# Fitting a Nanobody to the Loops of a Cupredoxin Domain

A surface made largely of loops poses a difficult chemical problem. Small side chains leave backbone exposed, and a binder must make up for the water it displaces from these polar groups and from nearby charges. Such a site is examined here on a cupredoxin domain-containing protein from a Myxococcales bacterium, with a nanobody of 116 residues as the binder.

Target sequence: MKHAYAAALGIAAFFSLNCGSGDDGTPAANPAPAASSSSGGAAAAAATVTASGASFSPAEVRIKAGETVRWTFTGGSHNVVSGTSCAPDGKFTSGATKSSGTFDKTFDAAGTYEYYCDPHCGMGMKGKVIVE

Starting nanobody: QVQLQESGGGLVQAGGSLRLSCVASGRTSSILYMVWFRQAPGKERKFVAAITRSGIYYAESVKGRFTISRDNAKNTVHLQMNSLKPEDTAVYYCHSADYNSGELYWGKGTQVTVSS

The two are predicted to dock like this:
């Protein structure tokens, strides 16, 4: 399955990958997904979700099969567990709770993937990834 | 790094009871949760019961009949299945995830057959 990135950049500068603001790179080769973007030398996530307080923001993201979601943890004590009704469905988890750092997951199959934060599921801390 | 082994399955008459066990071995101090799933022939695997850090959960079809419990000293989780029905016939799988990495572990399953 082929993926197109739809960035406003046309073919130009999906960057080589740096911390902080986006790169500048002209592509040295036609990038497959990598570049560059405001993320450093690894492929950019197609969607980013922030886990903070008692919520995931945004709570719903749409991606294409083969694309990656990045969860960023900012304060508190949060994780990502696939499942509904606060019970795991066995598809993925970020493991232990974190107050910082990231968790990346690449979704290869189309479908809807519900998830929750284990300690905060009773407070409604849930989300979903829709993979087309 | 973690191996899961189910036991306690078998053939039982409707209305009877079975107790399944799932023993975890390897680096078991890093288990995030323990879950029982079941899979009937030709059907998708379905959730049965879980022990997580936030609580204990049951599928609606087994509430009041099944009880999940954990023996941390032996790294074992049990599923007590009472008032069994033919509809409970399935292979029962134990599932866990690594606390640190989120790596998923599955057992090989144990067959439960409930005759009418």

All structures and outcomes are computed rather than measured, with each mutation's effect inferred from a modelled complex. Numbering is sequential along each chain and follows no antibody scheme. Every round modifies the working design, the best sequence so far. Mutations always belong to the binder, and target residues are identified as such.

## 1. Tyr99→Leu + Leu104→Asp

In CDR3, Tyr99 rests against target Ala96 and shares a backbone hydrogen bond with it, while Leu104 lies against target Lys91. Compared with the starting design, the pair is predicted to reduce affinity greatly and is discarded. No reliable pose emerges. Aspartate may be a poor substitute for nonpolar contact with the lysine, but either mutation could be responsible.

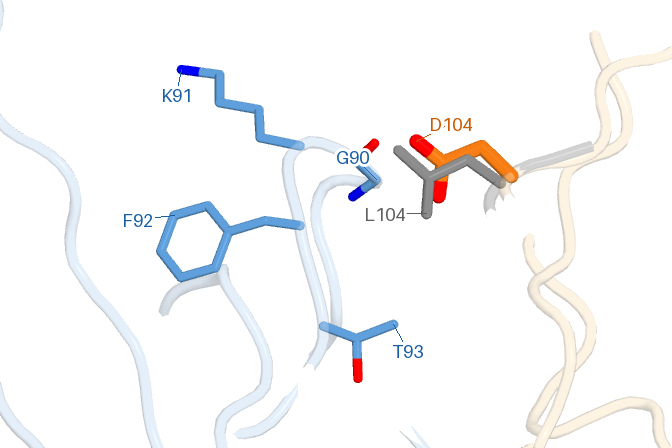
Leu104→Asp is shown near target Gly90, Lys91, Phe92 and Thr93, with the old side chain gray, the new one orange and target residues blue. Each close-up shows one of several predicted models, with close polar atoms joined by dashes; only those that persist from model to model count as bonds in the text.

## 2. Ala50→Val + Thr52→Asn

Both CDR2 residues face target Pro88, which Ala50 grazes and Thr52 contacts more fully. For this variant, binding probably deteriorates severely, and the starting design stays. The model cannot place the binder with confidence, perhaps because larger side chains crowd the rigid proline.

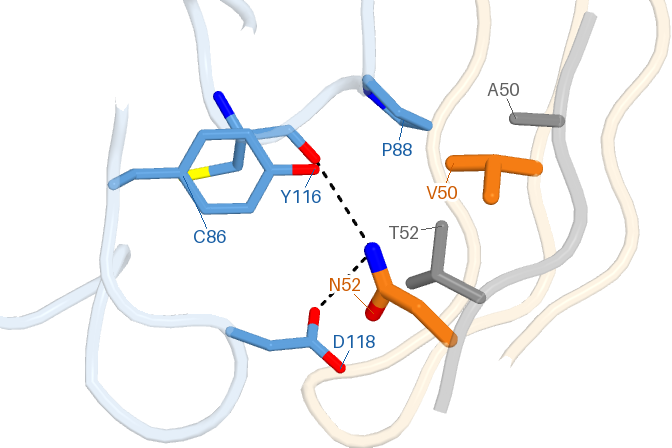
Ala50→Val + Thr52→Asn is shown near target Cys86, Pro88, Tyr116 and Asp118.

## 3. Tyr33→Ser

Tyr33, in CDR1, also sits against target Pro88. The variant's predicted affinity falls sharply, so tyrosine remains. No dependable complex is obtained. Serine presumably lacks the bulk to cover the proline or support the surrounding binder loops.

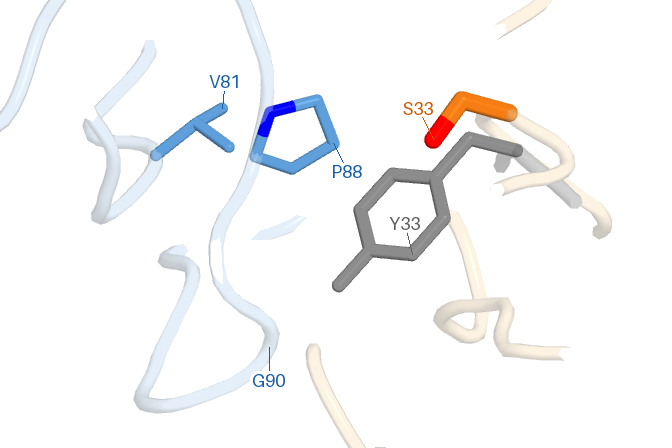
Tyr33→Ser is shown near target Val81, Pro88 and Gly90.

## 4. Leu32→Tyr

Leu32, in CDR1, contacts target Thr93 and Gly95. The variant looks, in the model, like a better binder and becomes the working design. Tyr32 hydrogen-bonds to target Asn79 and Asp118 and meets target Val81. Binder Ser54 loses its bond to that aspartate, while Tyr99 gains contact with target Gly95 and a bond to the backbone of target Thr97. Tyrosine probably suits this mixed surface by combining a nonpolar ring with a polar tip.

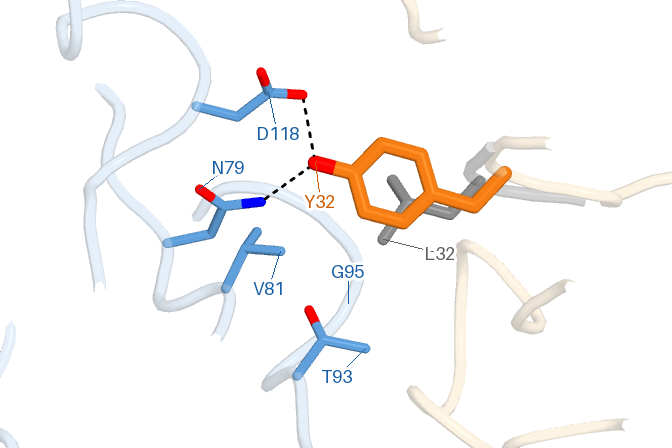
Leu32→Tyr is shown near target Asn79, Val81, Thr93, Gly95 and Asp118.

## 5. Ser54→Phe + Leu104→Phe

Ser54, in CDR2, now only brushes target Cys86 and Asp118, and Leu104 lies against target Lys91. Versus the working design, the variant is predicted to be much the weaker binder and is dropped. Its placement is uncertain. Either ring might be too bulky, and the one at 54 could also shield the aspartate from water.

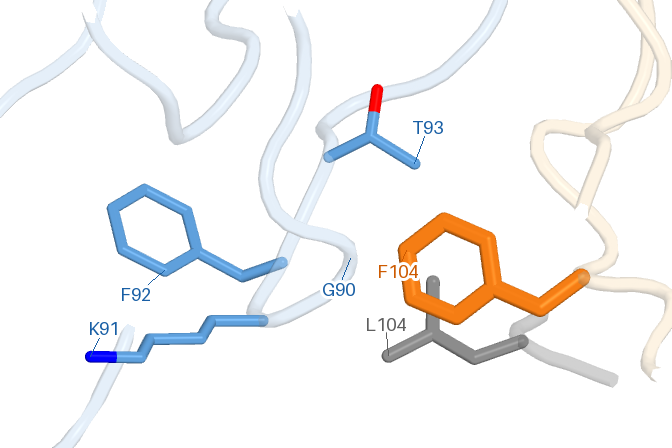
Leu104→Phe is shown near target Gly90, Lys91, Phe92 and Thr93.

## 6. Tyr32→Lys + Ser54→Gly

Tyr32 bonds to target Asn79 and Asp118 and touches target Val81, whereas Ser54 makes only slight contact. The pair is predicted to reduce affinity greatly and is not retained. The model finds no convincing arrangement. Lysine may fail to replace the ring's flat surface, or glycine may loosen CDR2.

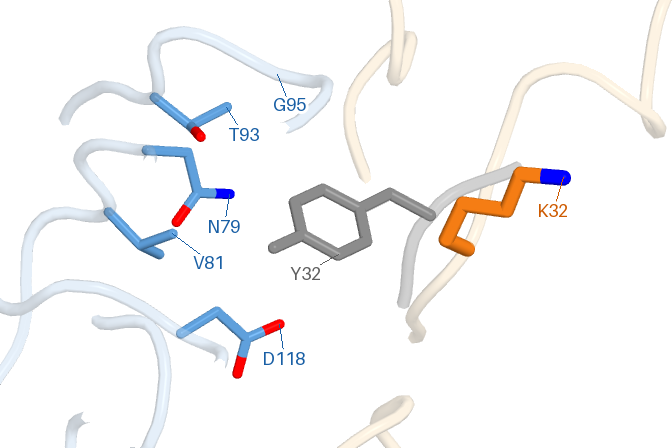
Tyr32→Lys, with the variant laid onto the earlier pose, is shown near target Asn79, Val81, Thr93, Gly95 and Asp118.

## 7. Tyr57→Lys + Tyr99→Arg

Tyr57, in CDR2, contacts target Cys86 and Ala87. Tyr99 covers target Gly95 and Ala96 and bonds to the backbones of target Ala96 and Thr97. For this variant, predicted binding improves, and both mutations are carried forward.

Lys57 bonds to the backbone of target Ser85 and still touches target Ala87, while Arg99 keeps only the backbone bond to target Ala96. Tyr32 moves from target Val81 onto Gly95 and Ala96, and binder Phe37 takes over target Pro88 from Tyr33 and Thr52. Added positive charge may suit a site bearing aspartates, although neither mutation can be credited alone.

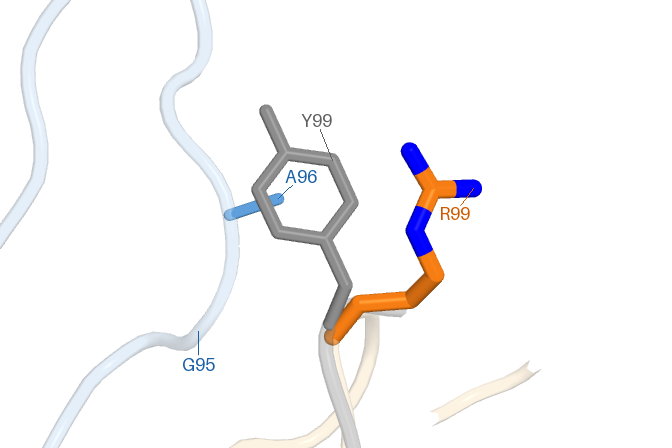
Tyr99→Arg, with the old binder laid onto the new pose, is shown near target Gly95 and Ala96.

## 8. Arg99→Ile + Gly102→Arg

Arg99 shares a backbone bond with target Ala96, and Gly102, also in CDR3, skims target Thr93, Ser94 and Gly95. Computed affinity drops steeply, leaving the working design unchanged. No trustworthy pose results. Branched isoleucine could disturb the backbone pairing, or arginine could overfill the space beside the glycine.

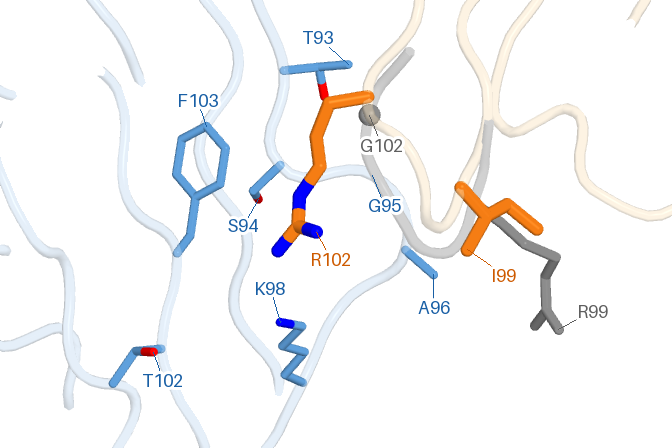
Arg99→Ile + Gly102→Arg is shown near target Thr93, Ser94, Gly95, Ala96 and Phe103.

## 9. Thr52→Ile

Thr52 now touches and hydrogen-bonds to target Asp118. The modelled variant looks neither better nor worse, so threonine stays. Ile52 keeps the contact without the bond, and the pose shifts. Ser54 gains a backbone bond to the aspartate, and Tyr33 replaces Phe37 against target Pro88. These adjustments may compensate for the missing hydroxyl.

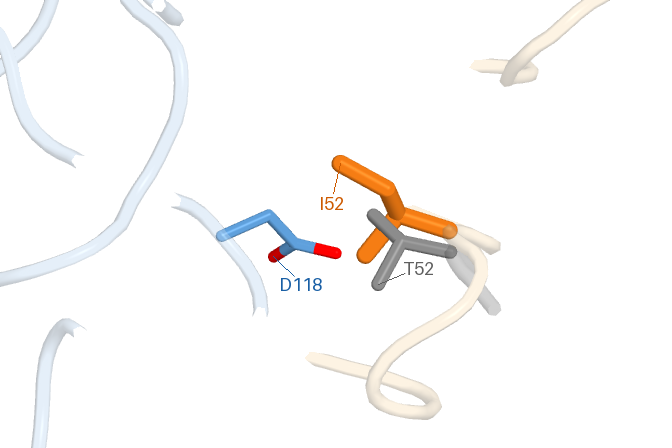
Thr52→Ile is shown near target Asp118.

## 10. Ala50→Asp + Leu104→Phe

Ala50 sits against target Pro88, and Leu104 against target Lys91 and Phe92. The variant is expected to be a far weaker binder than the working design and is set aside. Its pose is unresolved. Burying a carboxylate beside proline would be costly, but phenylalanine at 104 also featured in round 5 and is equally suspect.

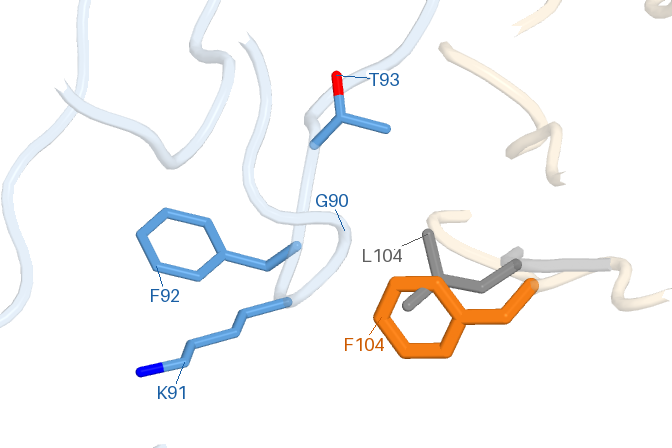
Leu104→Phe, with the variant laid onto the earlier pose, is shown near target Gly90, Lys91, Phe92 and Thr93.

## 11. Gly102→Asp

Gly102 makes only glancing contact with target Thr93, Ser94 and Gly95. This mutation is predicted to reduce affinity greatly, and glycine is kept. Asp102 brushes target Thr93 and Phe103, while Phe37 loses contact with target Pro88 and Thr52 no longer rests against target Asp118. These distant losses suggest that a side chain here disturbs how the binder sits.

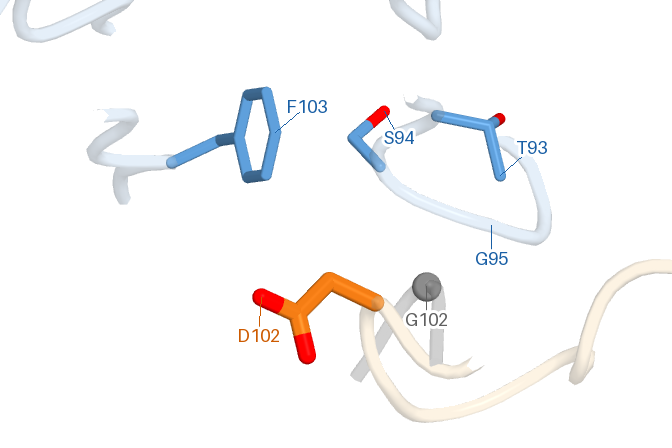
Gly102→Asp is shown near target Thr93, Ser94, Gly95 and Phe103.

## 12. Arg53→Glu + Asp98→Asn

Arg53, in CDR2, grazes target Asp118, and Asp98, in CDR3, grazes target Gly95. Modelled binding improves, and both mutations enter the working design.

Glu53 lies against target Ala96 and hydrogen-bonds to target Thr97 through both its backbone and its side chain. Asn98 remains peripheral. Ser54 gains a backbone bond to target Asp118, Thr52 ceases to rest against that residue, and Arg99 gains contact with target Ala96. Glutamate's ability to accept hydrogen bonds is a plausible explanation, though removing the charge at 98 may contribute.

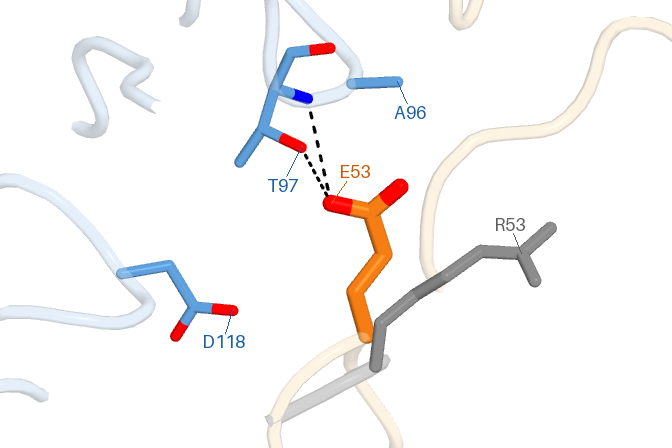
Arg53→Glu is shown near target Ala96, Thr97 and Asp118.

## 13. Gly102→Thr

Gly102 still lies lightly along target Thr93, Ser94 and Gly95. The variant's predicted affinity decreases, and glycine again stays. Thr102 reaches target Phe103, but Glu53 loses contact with target Ala96. Since a neutral residue also fares poorly, this position probably needs glycine's small size or backbone freedom.

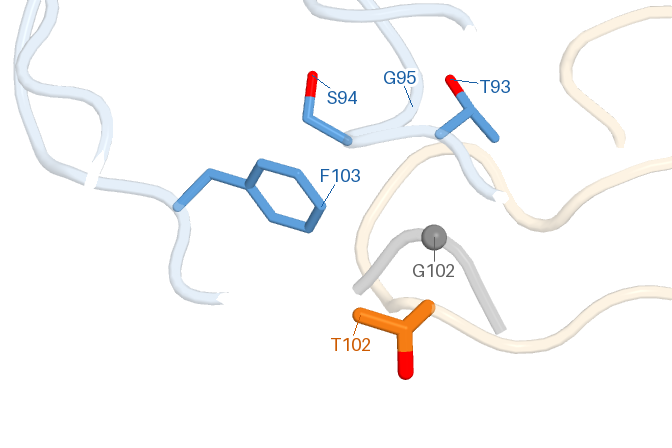
Gly102→Thr is shown near target Thr93, Ser94, Gly95 and Phe103.

## 14. Arg99→Tyr + Leu104→Met

Arg99 touches target Ala96 and pairs with its backbone, while Leu104 contacts target Lys91 and Phe92. The variant looks like a worse binder in the model and is not adopted. Tyr99 preserves both interactions, but the pose shifts and Met104 lies against target Gly90, Phe92 and Thr93. Losing either arginine's charge or leucine's fit to the lysine could account for the decline.

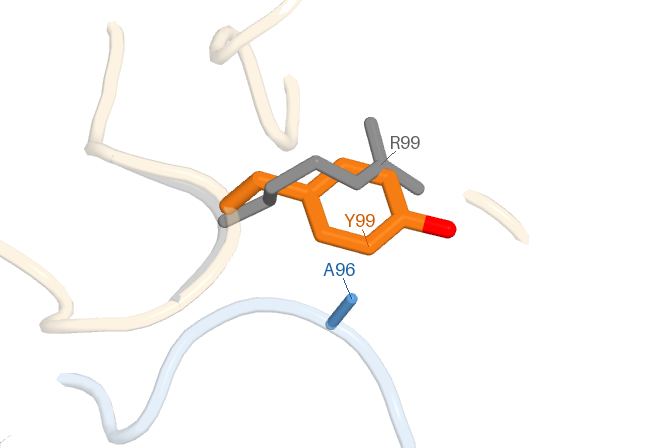
Arg99→Tyr, with the old binder laid onto the new pose, is shown near target Ala96.

## 15. Tyr32→His + Asn100→His

Tyr32 bonds to target Asn79 and covers target Gly95 and Ala96, while Asn100, in CDR3, brushes target Ser94. The variant is predicted to be about as good a binder as the working design, which stays. In a different pose, His32 retains the glycine and alanine contacts without the hydrogen bond, and His100 remains marginal. A ring at 32 may matter more than that bond, although the altered pose weakens the inference.

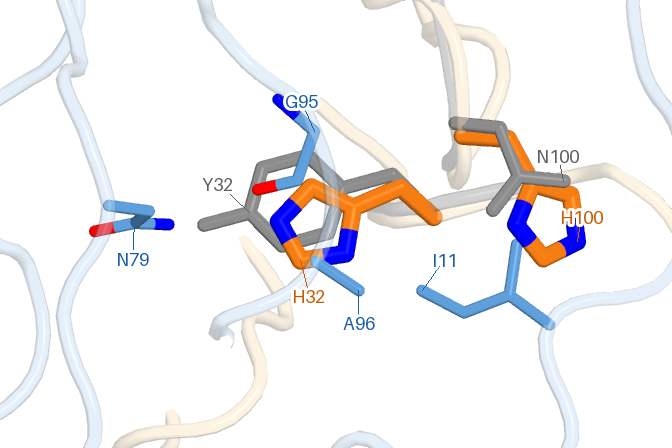
Tyr32→His + Asn100→His, with the old binder laid onto the new pose, is shown near target Asn79, Gly95 and Ala96.

## 16. Arg99→Tyr + Leu104→Gln

Arg99 again starts against target Ala96, and Leu104 against target Lys91 and Phe92. The pair is predicted to reduce affinity and is discarded. Tyr99 maintains the contact and backbone bond, but Gln104 only skims target Gly90 through Thr93. Weaker nonpolar contact may be the cause, although this round and round 14 share the loss of arginine.

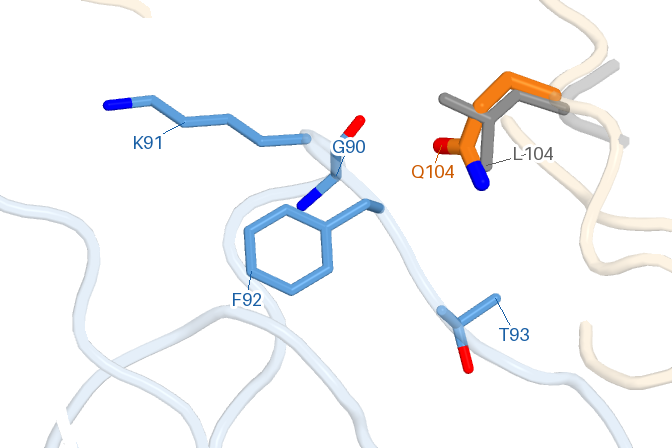
Leu104→Gln is shown near target Gly90, Lys91, Phe92 and Thr93.

## 17. Tyr33→Leu + Ser54→Ala

Tyr33 now only grazes target Val81, Pro88 and Thr93. Ser54 rests against target Asp118, bonding through both backbone and side chain. Predicted binding persists essentially unchanged, and the working design is retained.

Leu33 has no persistent target contact, while Ala54 keeps its contact and backbone bond with the aspartate. Tyr32 switches its hydrogen bond from target Asn79 to Thr93. The serine hydroxyl thus seems dispensable, and leucine may provide bulk at 33 that serine lacked in round 3, albeit in another background.

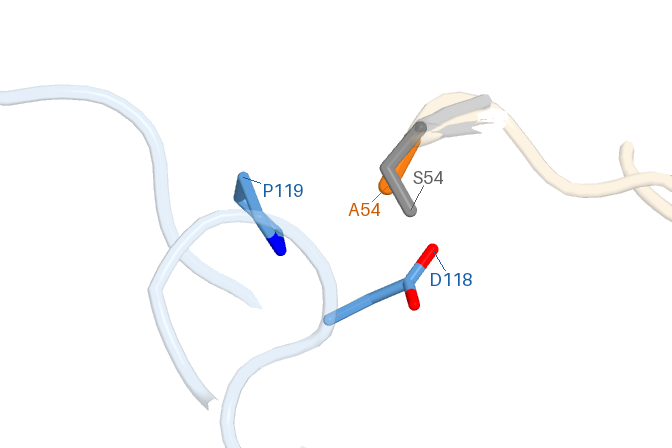
Ser54→Ala is shown near target Asp118 and Pro119.

## 18. Glu53→Ser + Lys57→Tyr

Glu53 contacts target Ala96 and bonds to target Thr97. Lys57 now bonds to the backbone of target Cys86 and forms a salt bridge with target Asp118. The variant's computed affinity decreases, so neither mutation is kept.

As the pose shifts, Ser53 and Tyr32 bond to target Asp118, Ser54 loses its backbone bond there, and Tyr57 merely brushes target Cys86 and Asp118. The new bonds apparently cannot replace the salt bridge and the threonine interactions, whose separate contributions remain unknown.

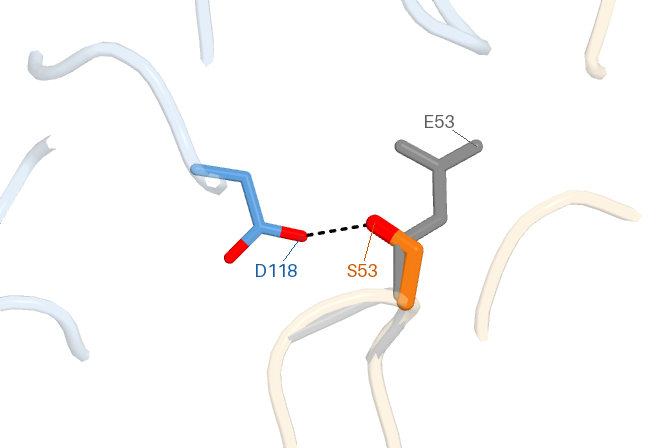
Glu53→Ser, with the old binder laid onto the new pose, is shown near target Asp118.

## The final design

The best design is that of round 12, carrying Leu32→Tyr + Arg53→Glu + Tyr57→Lys + Asp98→Asn + Tyr99→Arg. It is predicted to bind far better than the starting nanobody, and its interface is modelled with confidence.

Final nanobody: QVQLQESGGGLVQAGGSLRLSCVASGRTSSIYYMVWFRQAPGKERKFVAAITESGIKYAESVKGRFTISRDNAKNTVHLQMNSLKPEDTAVYYCHSANRNSGELYWGKGTQVTVSS

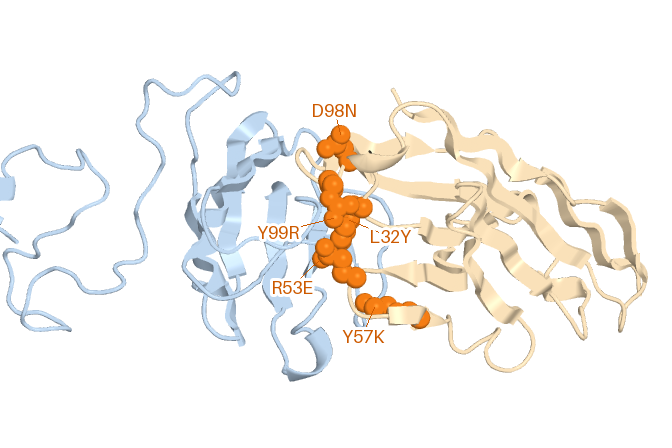
The whole final complex is shown with the target pale blue, the binder pale orange and side chains that differ from the start as orange spheres.

## What the target asks of a binder

The predictions favor nonpolar cover for target Ala87 through Phe92, supplied by binder Val35, Phe37, Phe47, His95, Leu104 and Trp106. Of these, only Leu104 was varied, always alongside another mutation, and every such variant fared worse.

Along target Gly95 through Thr97, they favor a ring at binder position 32, where tyrosine also reaches target Asn79, together with a hydrogen-bond acceptor such as Glu53 and backbone pairing from Arg99. Around target Asp118, they favor a positive partner, Lys57, and a small residue at 54 that offers its backbone. The hydroxyls of Thr52 and Ser54 appear optional, and the support for Glu53, Lys57 and Arg99 comes only from paired mutations.

The clearest changes to avoid are replacing Gly102 and shrinking Tyr33 to serine. More tentatively, the predictions disfavor bulk or charge at 50 and aromatic residues at 54 or 104.